Nanobody variants against a putative N-acetylmannosaminyltransferase

The target is a putative N-acetylmannosaminyltransferase from Betaproteobacteria. The site spans two helical stretches and nearby loops, where leucines, alanines and glycines lie among polar and charged residues.

Target sequence: MKPDMSGHQASRAEDATLHLFGLPLRNTTLALAAGELLRAAARRQRRNVYFVNAHCVNVAASDAGYDGILRAADLLYADGIGMRIAARVAGEALRDNVNGTDLFPLLCAGAAQAGLELAFIGGRPGVAQACARNMIAAHPGLKVVYVQDGYFPAAQAGAVLEALAQSQARLIFVAMGVPRQEQFIRRHDDALGDTVRLGVGALFDFYSGTMPRAPSMLRRLGMEWLFRLLVEPRRLFRRYVLGNPRFLARVMWRRLLSRATLTHAPLSG

Starting nanobody sequence: QLQLVESGGGLVQAGGSMRLSCAASRNIDFYSMGWHRQAPGKQRELVAKIFDEVERYADSVKGRFTISRDNTKNTVYLQMNSLKVEDTAVYYCAAFSYLTVDRYWGQGTQVTVSS

Predicted complex (target, then binder):
Amino acid sequence: MKPDMSGHQASRAEDATLHLFGLPLRNTTLALAAGELLRAAARRQRRNVYFVNAHCVNVAASDAGYDGILRAADLLYADGIGMRIAARVAGEALRDNVNGTDLFPLLCAGAAQAGLELAFIGGRPGVAQACARNMIAAHPGLKVVYVQDGYFPAAQAGAVLEALAQSQARLIFVAMGVPRQEQFIRRHDDALGDTVRLGVGALFDFYSGTMPRAPSMLRRLGMEWLFRLLVEPRRLFRRYVLGNPRFLARVMWRRLLSRATLTHAPLSG
Amino acid sequence: QLQLVESGGGLVQAGGSMRLSCAASRNIDFYSMGWHRQAPGKQRELVAKIFDEVERYADSVKGRFTISRDNTKNTVYLQMNSLKVEDTAVYYCAAFSYLTVDRYWGQGTQVTVSS
């Protein structure tokens, strides 16, 4: 048997990666993730960055196109209590809850200090603009060079992408919800250029003042989903009331078959 | 626990050049490095900053000052050319950590530009 001449480096790369549902998740902290993304933006490295939660998994299980987009991502982070449970069932531990909403102020602080330009795309009319105003106020020197709501007609996508390119943004936050935001990033990958693009769900709502966040105690207990359901029951019922049990059943079923099925078997296959 | 040690300040004639150095006690890969200055009676202002490949300059120094770094020596430089009397100030090295969201300052070095 030949000696493993690349084992140290391969082992180090594998140690930073946690597999669930056939997806290579970056097992890291909020601070380390922010630093890596800021460096990629400074170097104009093209990065597609997604935050995978229980809802993403449920959607990917029934949408082979979306599953393929997740598998092709440059960076995937595990988001939320469901993914933490899945990791524990697989015998692993996530270092942190690297969700886009908690990552965002770190990215804004770092971008302001480094002089890196941001763009916000998505949300209802006015929401991304309010988010930009609030973050500029909280982070002196922050440059939000382009803001666009997510309600533009498809025929105007070319004009939006041209304006975005002219803005020279380095980090682009796309808040259109799952799977639409990841599809937008994938579809327009070339037009987005050598930028860092992040699919961030309802991020702008939390920082615009239009949506409350769960108290920190509830977030530490993994109950933010319940708080959000109580705030928006009509919008979130299917996601949480039907989706959470479906996700947990999928985790337990795959684990009963084998650990490798939970960690490495693709969702769409 | 990042420590910053500035050197290279002093007296220089208007139109002259000077290079400031800032030696960092640790690897600076995770830091945004910069130079600020404070003239007598004025607030401290940004002069230049560098993060990885990104350099930014105050309008008052564009084209005259160049920030650079040497990662092998954990050192950041400020090359100041075409110096003006209004460039007279105490120059401070600064670092910002993206990992801890902390800012660190050096002790400062005096730059005096005589007419």

All structures, gains, losses and neutral effects here are computed, not measured. Residues are numbered sequentially along each chain, not by an antibody scheme. Each trial alters the current lead, meaning the best binder so far, and is compared with it.

Trial 1. The binder's Asp52, in CDR2, rests against target Ala42 and Arg43 and forms a salt bridge with that arginine. What does Asp52Thr do? Result: A large predicted loss, so the starting design remains the current lead. The variant cannot be placed reliably on the target, leaving no new contacts to interpret. Removing the negative charge beside Arg43 is a plausible cause.

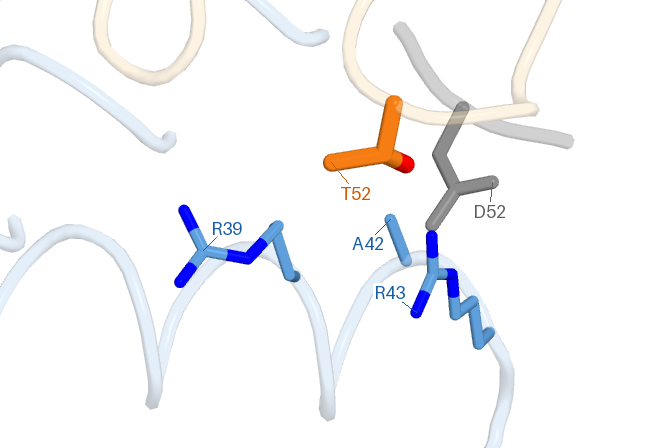
Asp52Thr, with the old side chain in gray, the new one in orange, and target Arg39, Ala42 and Arg43 in blue. In every panel, a dashed line is a polar contact in that particular model; the text follows the consensus of the predictions, so the two can differ.

Trial 2. In CDR1, Ser32 hydrogen-bonds to the backbone of target Gln113, while in CDR2, Asp52 pairs with target Arg43. How do Ser32Val and Asp52Glu fare together? Result: They are predicted to improve binding greatly, and both enter the current lead. Val32 lies against target Gln113 and Ala114. Glu52 keeps the salt bridge and touches target Arg39 and Ala42, and binder Phe96 gains contact with target Ala109. Added nonpolar surface and a longer acidic side chain may both help, but neither swap can be credited alone.

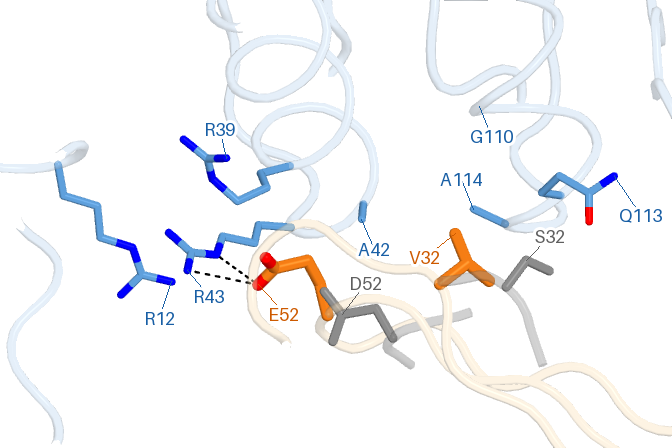
Ser32Val and Asp52Glu, with target residues including Arg39, Ala42, Arg43, Gln113 and Ala114.

Trial 3. Binder Glu52 now touches target Arg39 and Ala42 and pairs with Arg43. What follows from Glu52Gln, which puts an amide in place of the acid? Result: The swap is predicted to impair binding and is dropped. Gln52 contacts the same residues and hydrogen-bonds to Arg43, while binder Tyr98 adds a hydrogen bond to target Arg39. The salt bridge is gone, however. Since the two side chains are similar in size, charge probably matters beside these arginines.

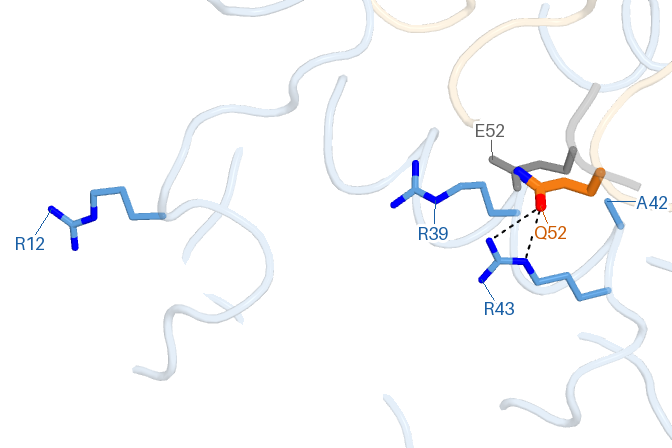
Glu52Gln beside target Arg12, Arg39, Ala42 and Arg43.

Trial 4. Val101, in the binder's CDR3, only grazes target Leu106 and Ala109. What is the effect of Val101Leu? Result: A predicted gain, and Leu101 joins the current lead. It too makes only glancing contact with those residues, while binder Phe96 loses target Ala109 and binder Leu99 loses target Ala31. The contacts do not explain the improvement.

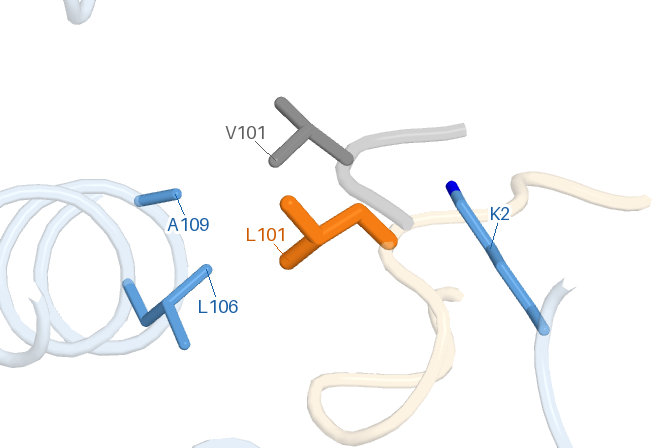
Val101Leu with target Lys2, Leu106 and Ala109.

Trial 5. Phe51 in CDR2 spans both helical stretches, touching target Leu38, Arg39, Ala42 and Ala114, as well as Leu116 in the adjoining loop. How does Phe51Leu compare? Result: The predicted loss is large, and Phe51 stays. Leu51 retains only Ala42 and Ala114, and binder Glu53 loses contact with target Arg43. Leucine is hydrophobic too, but it seems to lack the reach to cover this patch.

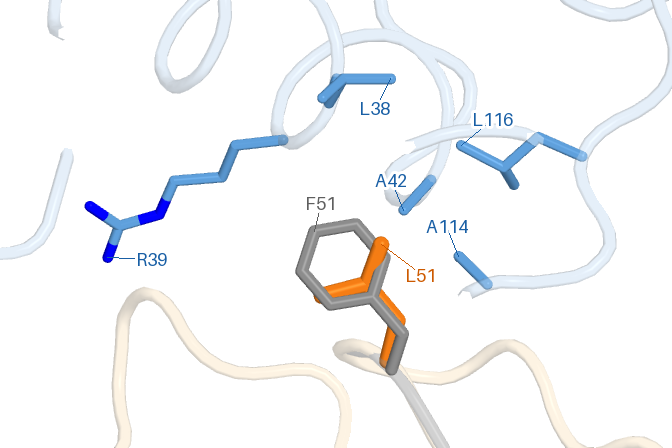
Phe51Leu among target Leu38, Arg39, Ala42, Ala114 and Leu116.

Trial 6. Tyr98 in CDR3 lies along target Gly35, Leu38 and Arg39. What happens with Tyr98Val? Result: Binding is predicted to improve, and Val98 is carried forward. The valine touches only Leu38. Elsewhere, binder Phe30 gains target Gly35 and binder Leu101 settles against target Ala109, although binder Phe51 loses target Leu116. A smaller residue here may let its neighbors fit more closely against the helices.

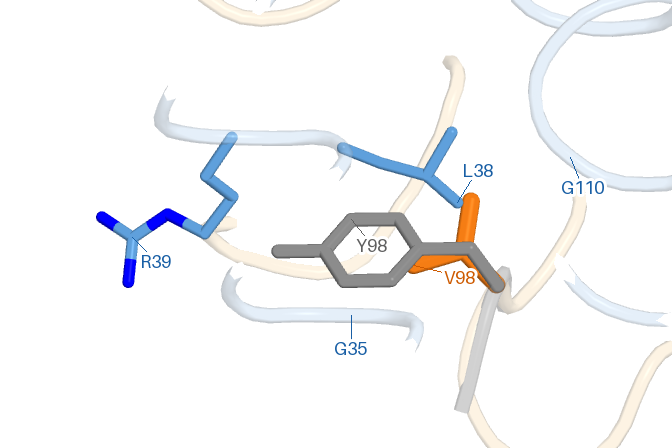
Tyr98Val with target Gly35, Leu38, Arg39 and Gly110.

Trial 7. In the current lead, Phe51 contacts target Leu38, Arg39, Ala42 and Ala114. What does Phe51Met do? Result: Predicted binding is about the same, so Phe51 is retained. Met51 gives up Ala42 but keeps the others, and binder Asp29 gains a backbone hydrogen bond with target Arg39. Methionine's long, flexible chain reaches Leu38 and Arg39, which may be why it can stand in for the ring where leucine cannot.

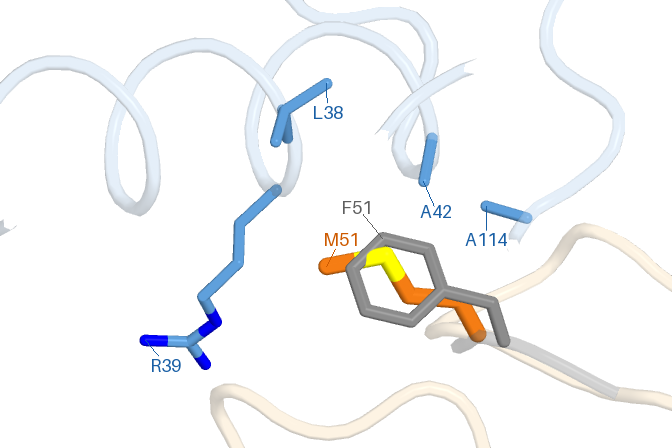
Phe51Met among target Leu38, Arg39, Ala42 and Ala114.

Trial 8. Val32 in CDR1 sits against target Gln113 and Ala114. How does the design respond to Val32Ile? Result: There is no appreciable predicted change, and the current lead keeps valine. Ile32 touches the same residues, suggesting that its extra carbon fits but finds nothing more to engage.

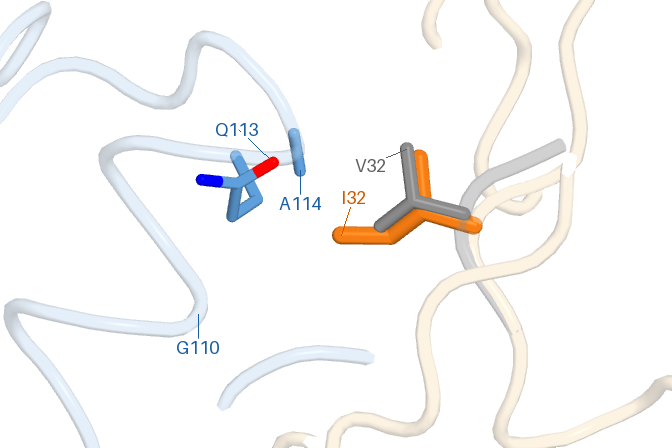
Val32Ile beside target Gly110, Gln113 and Ala114.

Trial 9. Arg56 in CDR2 rests on target Gly115, hydrogen-bonds to its backbone and forms a salt bridge with Glu117. It also lies near the target's positively charged Lys143 and Arg170. What comes of Arg56Tyr? Result: The swap is predicted to be roughly neutral and is not adopted. Tyr56 makes no lasting contact with the target. Binder Leu99 regains target Ala31, while binder Lys49 no longer packs against target Gln113. Relief from charge repulsion may offset the loss of arginine's favorable interactions.

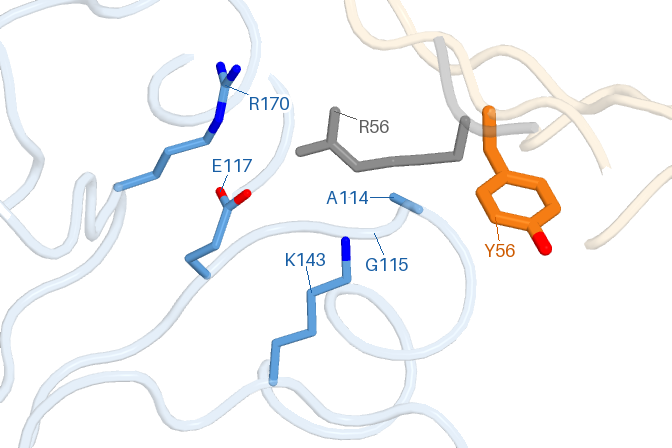
Arg56Tyr with target Ala114, Gly115, Glu117, Lys143 and Arg170.

Trial 10. Asn27 in CDR1 has no persistent contact with the target. What is the effect of adding a negative charge through Asn27Asp? Result: Predicted binding holds about level, and Asn27 remains. Asp27 also finds no regular partner, so the charge is probably too far from the target's basic residues to matter.

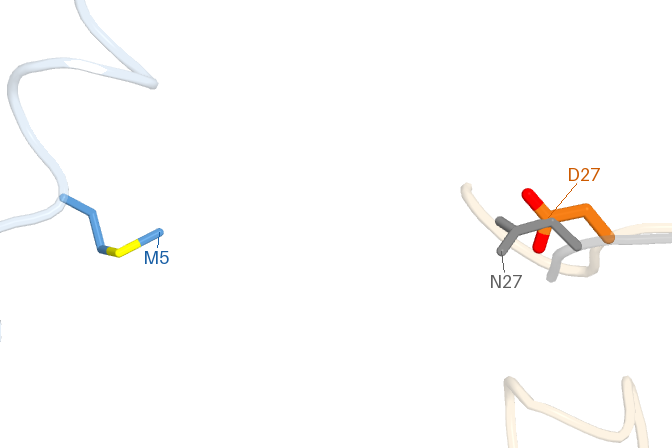
Asn27Asp with target Met5.

Trial 11. Lys49 in CDR2 hydrogen-bonds to the backbone of target Ala112 and Gln113 and leans against Gln113. How does Lys49Phe fare? Result: It is predicted to impair binding severely, so Lys49 stays. The ring touches target Gln113, Ala114 and Gly115 but cannot make the hydrogen bonds, and binder Val54 loses target Leu116. Binder Arg56 is also no longer close to target Lys143. Backbone carbonyls near the end of a helix are good partners for lysine's amino group, and nonpolar contact apparently cannot replace that pairing.

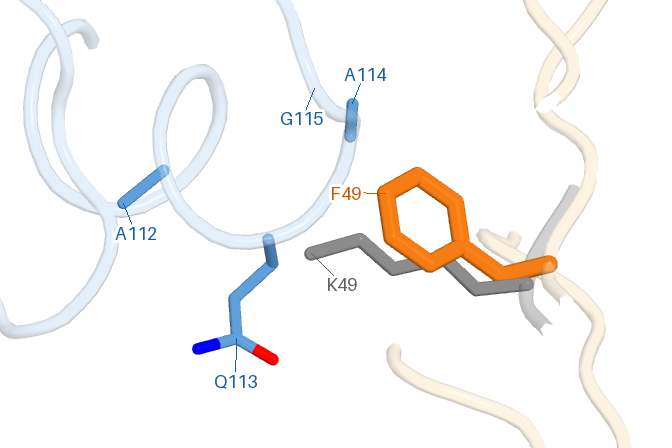
Lys49Phe beside target Ala112, Gln113, Ala114 and Gly115.

Trial 12. Phe30 in CDR1 covers target Gly35 and Arg39. What happens with Phe30Met? Result: Neither a gain nor a loss is predicted, and the current lead is unchanged. Met30 covers the same residues, which suggests that this surface accepts a sizable nonpolar side chain with or without a ring.

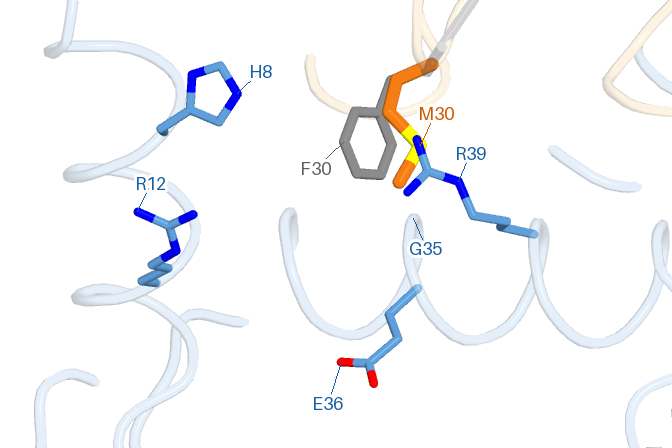
Phe30Met with target His8, Arg12, Gly35, Glu36 and Arg39.

Trial 13. Binder Phe51 still lies against target Leu38, Arg39, Ala42 and Ala114. What follows from Phe51Val? Result: A large predicted loss leaves Phe51 in place. No dependable model of the complex emerges, so the new contacts are unknown. Valine is probably too short to span the patch, consistent with the contrast between leucine and methionine.

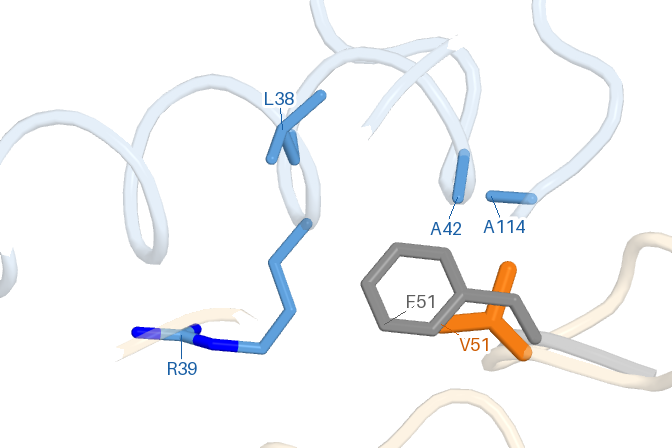
Phe51Val with target Leu38, Arg39, Ala42 and Ala114.

Trial 14. The ring of binder Phe30 meets target Gly35 and Arg39. What does adding a hydroxyl through Phe30Tyr do? Result: The predicted effect is about neutral, and Phe30 is kept. Tyr30 preserves those contacts and also reaches target Glu36, apparently to little benefit. As with methionine, covering Gly35 and Arg39 seems sufficient.

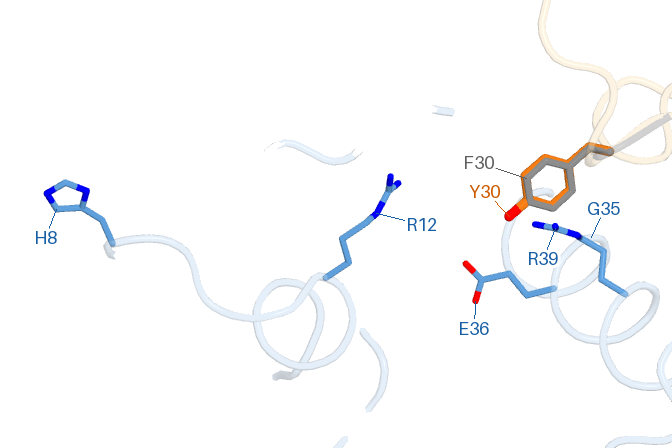
Phe30Tyr with target His8, Arg12, Gly35, Glu36 and Arg39.

The best design overall is the one from trial 6, carrying Ser32Val, Asp52Glu, Tyr98Val and Val101Leu. It shows a large predicted gain over the start, and its interface is modelled with confidence.

Final nanobody sequence: QLQLVESGGGLVQAGGSMRLSCAASRNIDFYVMGWHRQAPGKQRELVAKIFEEVERYADSVKGRFTISRDNTKNTVYLQMNSLKVEDTAVYYCAAFSVLTLDRYWGQGTQVTVSS

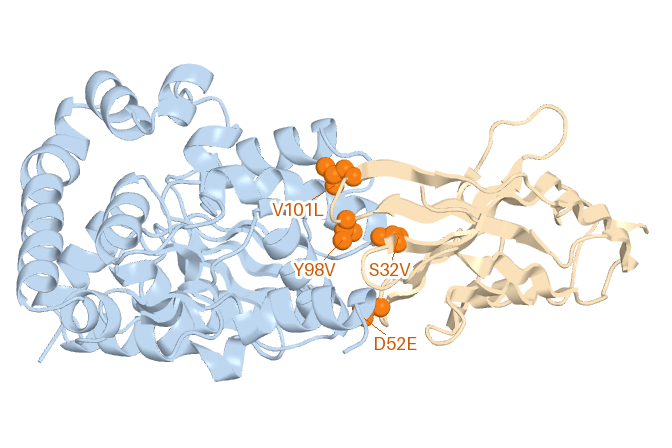
The whole final complex, with the target in pale blue, the binder in pale orange and side chains that differ from the start as orange spheres.

The predictions favor a binder anchored through CDR2 at positions 49, 51 and 52. Position 49 suits lysine, which donates hydrogen bonds to the backbone of target Ala112 and Gln113. Position 51 calls for a hydrophobic side chain that reaches from target Leu38 and Arg39 to Ala114, as phenylalanine and methionine do. Position 52 favors an acid, and in the final model Glu52 forms salt bridges with target Arg39 and Arg43. Binder Asp29 also pairs with Arg39, though no trial tests its contribution.

Around this core, the predictions prefer valine to tyrosine at binder position 98 and leucine to valine at 101. Valine and isoleucine serve about equally at 32, as do phenylalanine, methionine and tyrosine at 30, while the swaps tried at 27 and 56 make little difference. The changes to avoid, on these predictions, are replacing Lys49 with a nonpolar ring, putting a shorter, branched side chain at 51, and removing the negative charge at 52.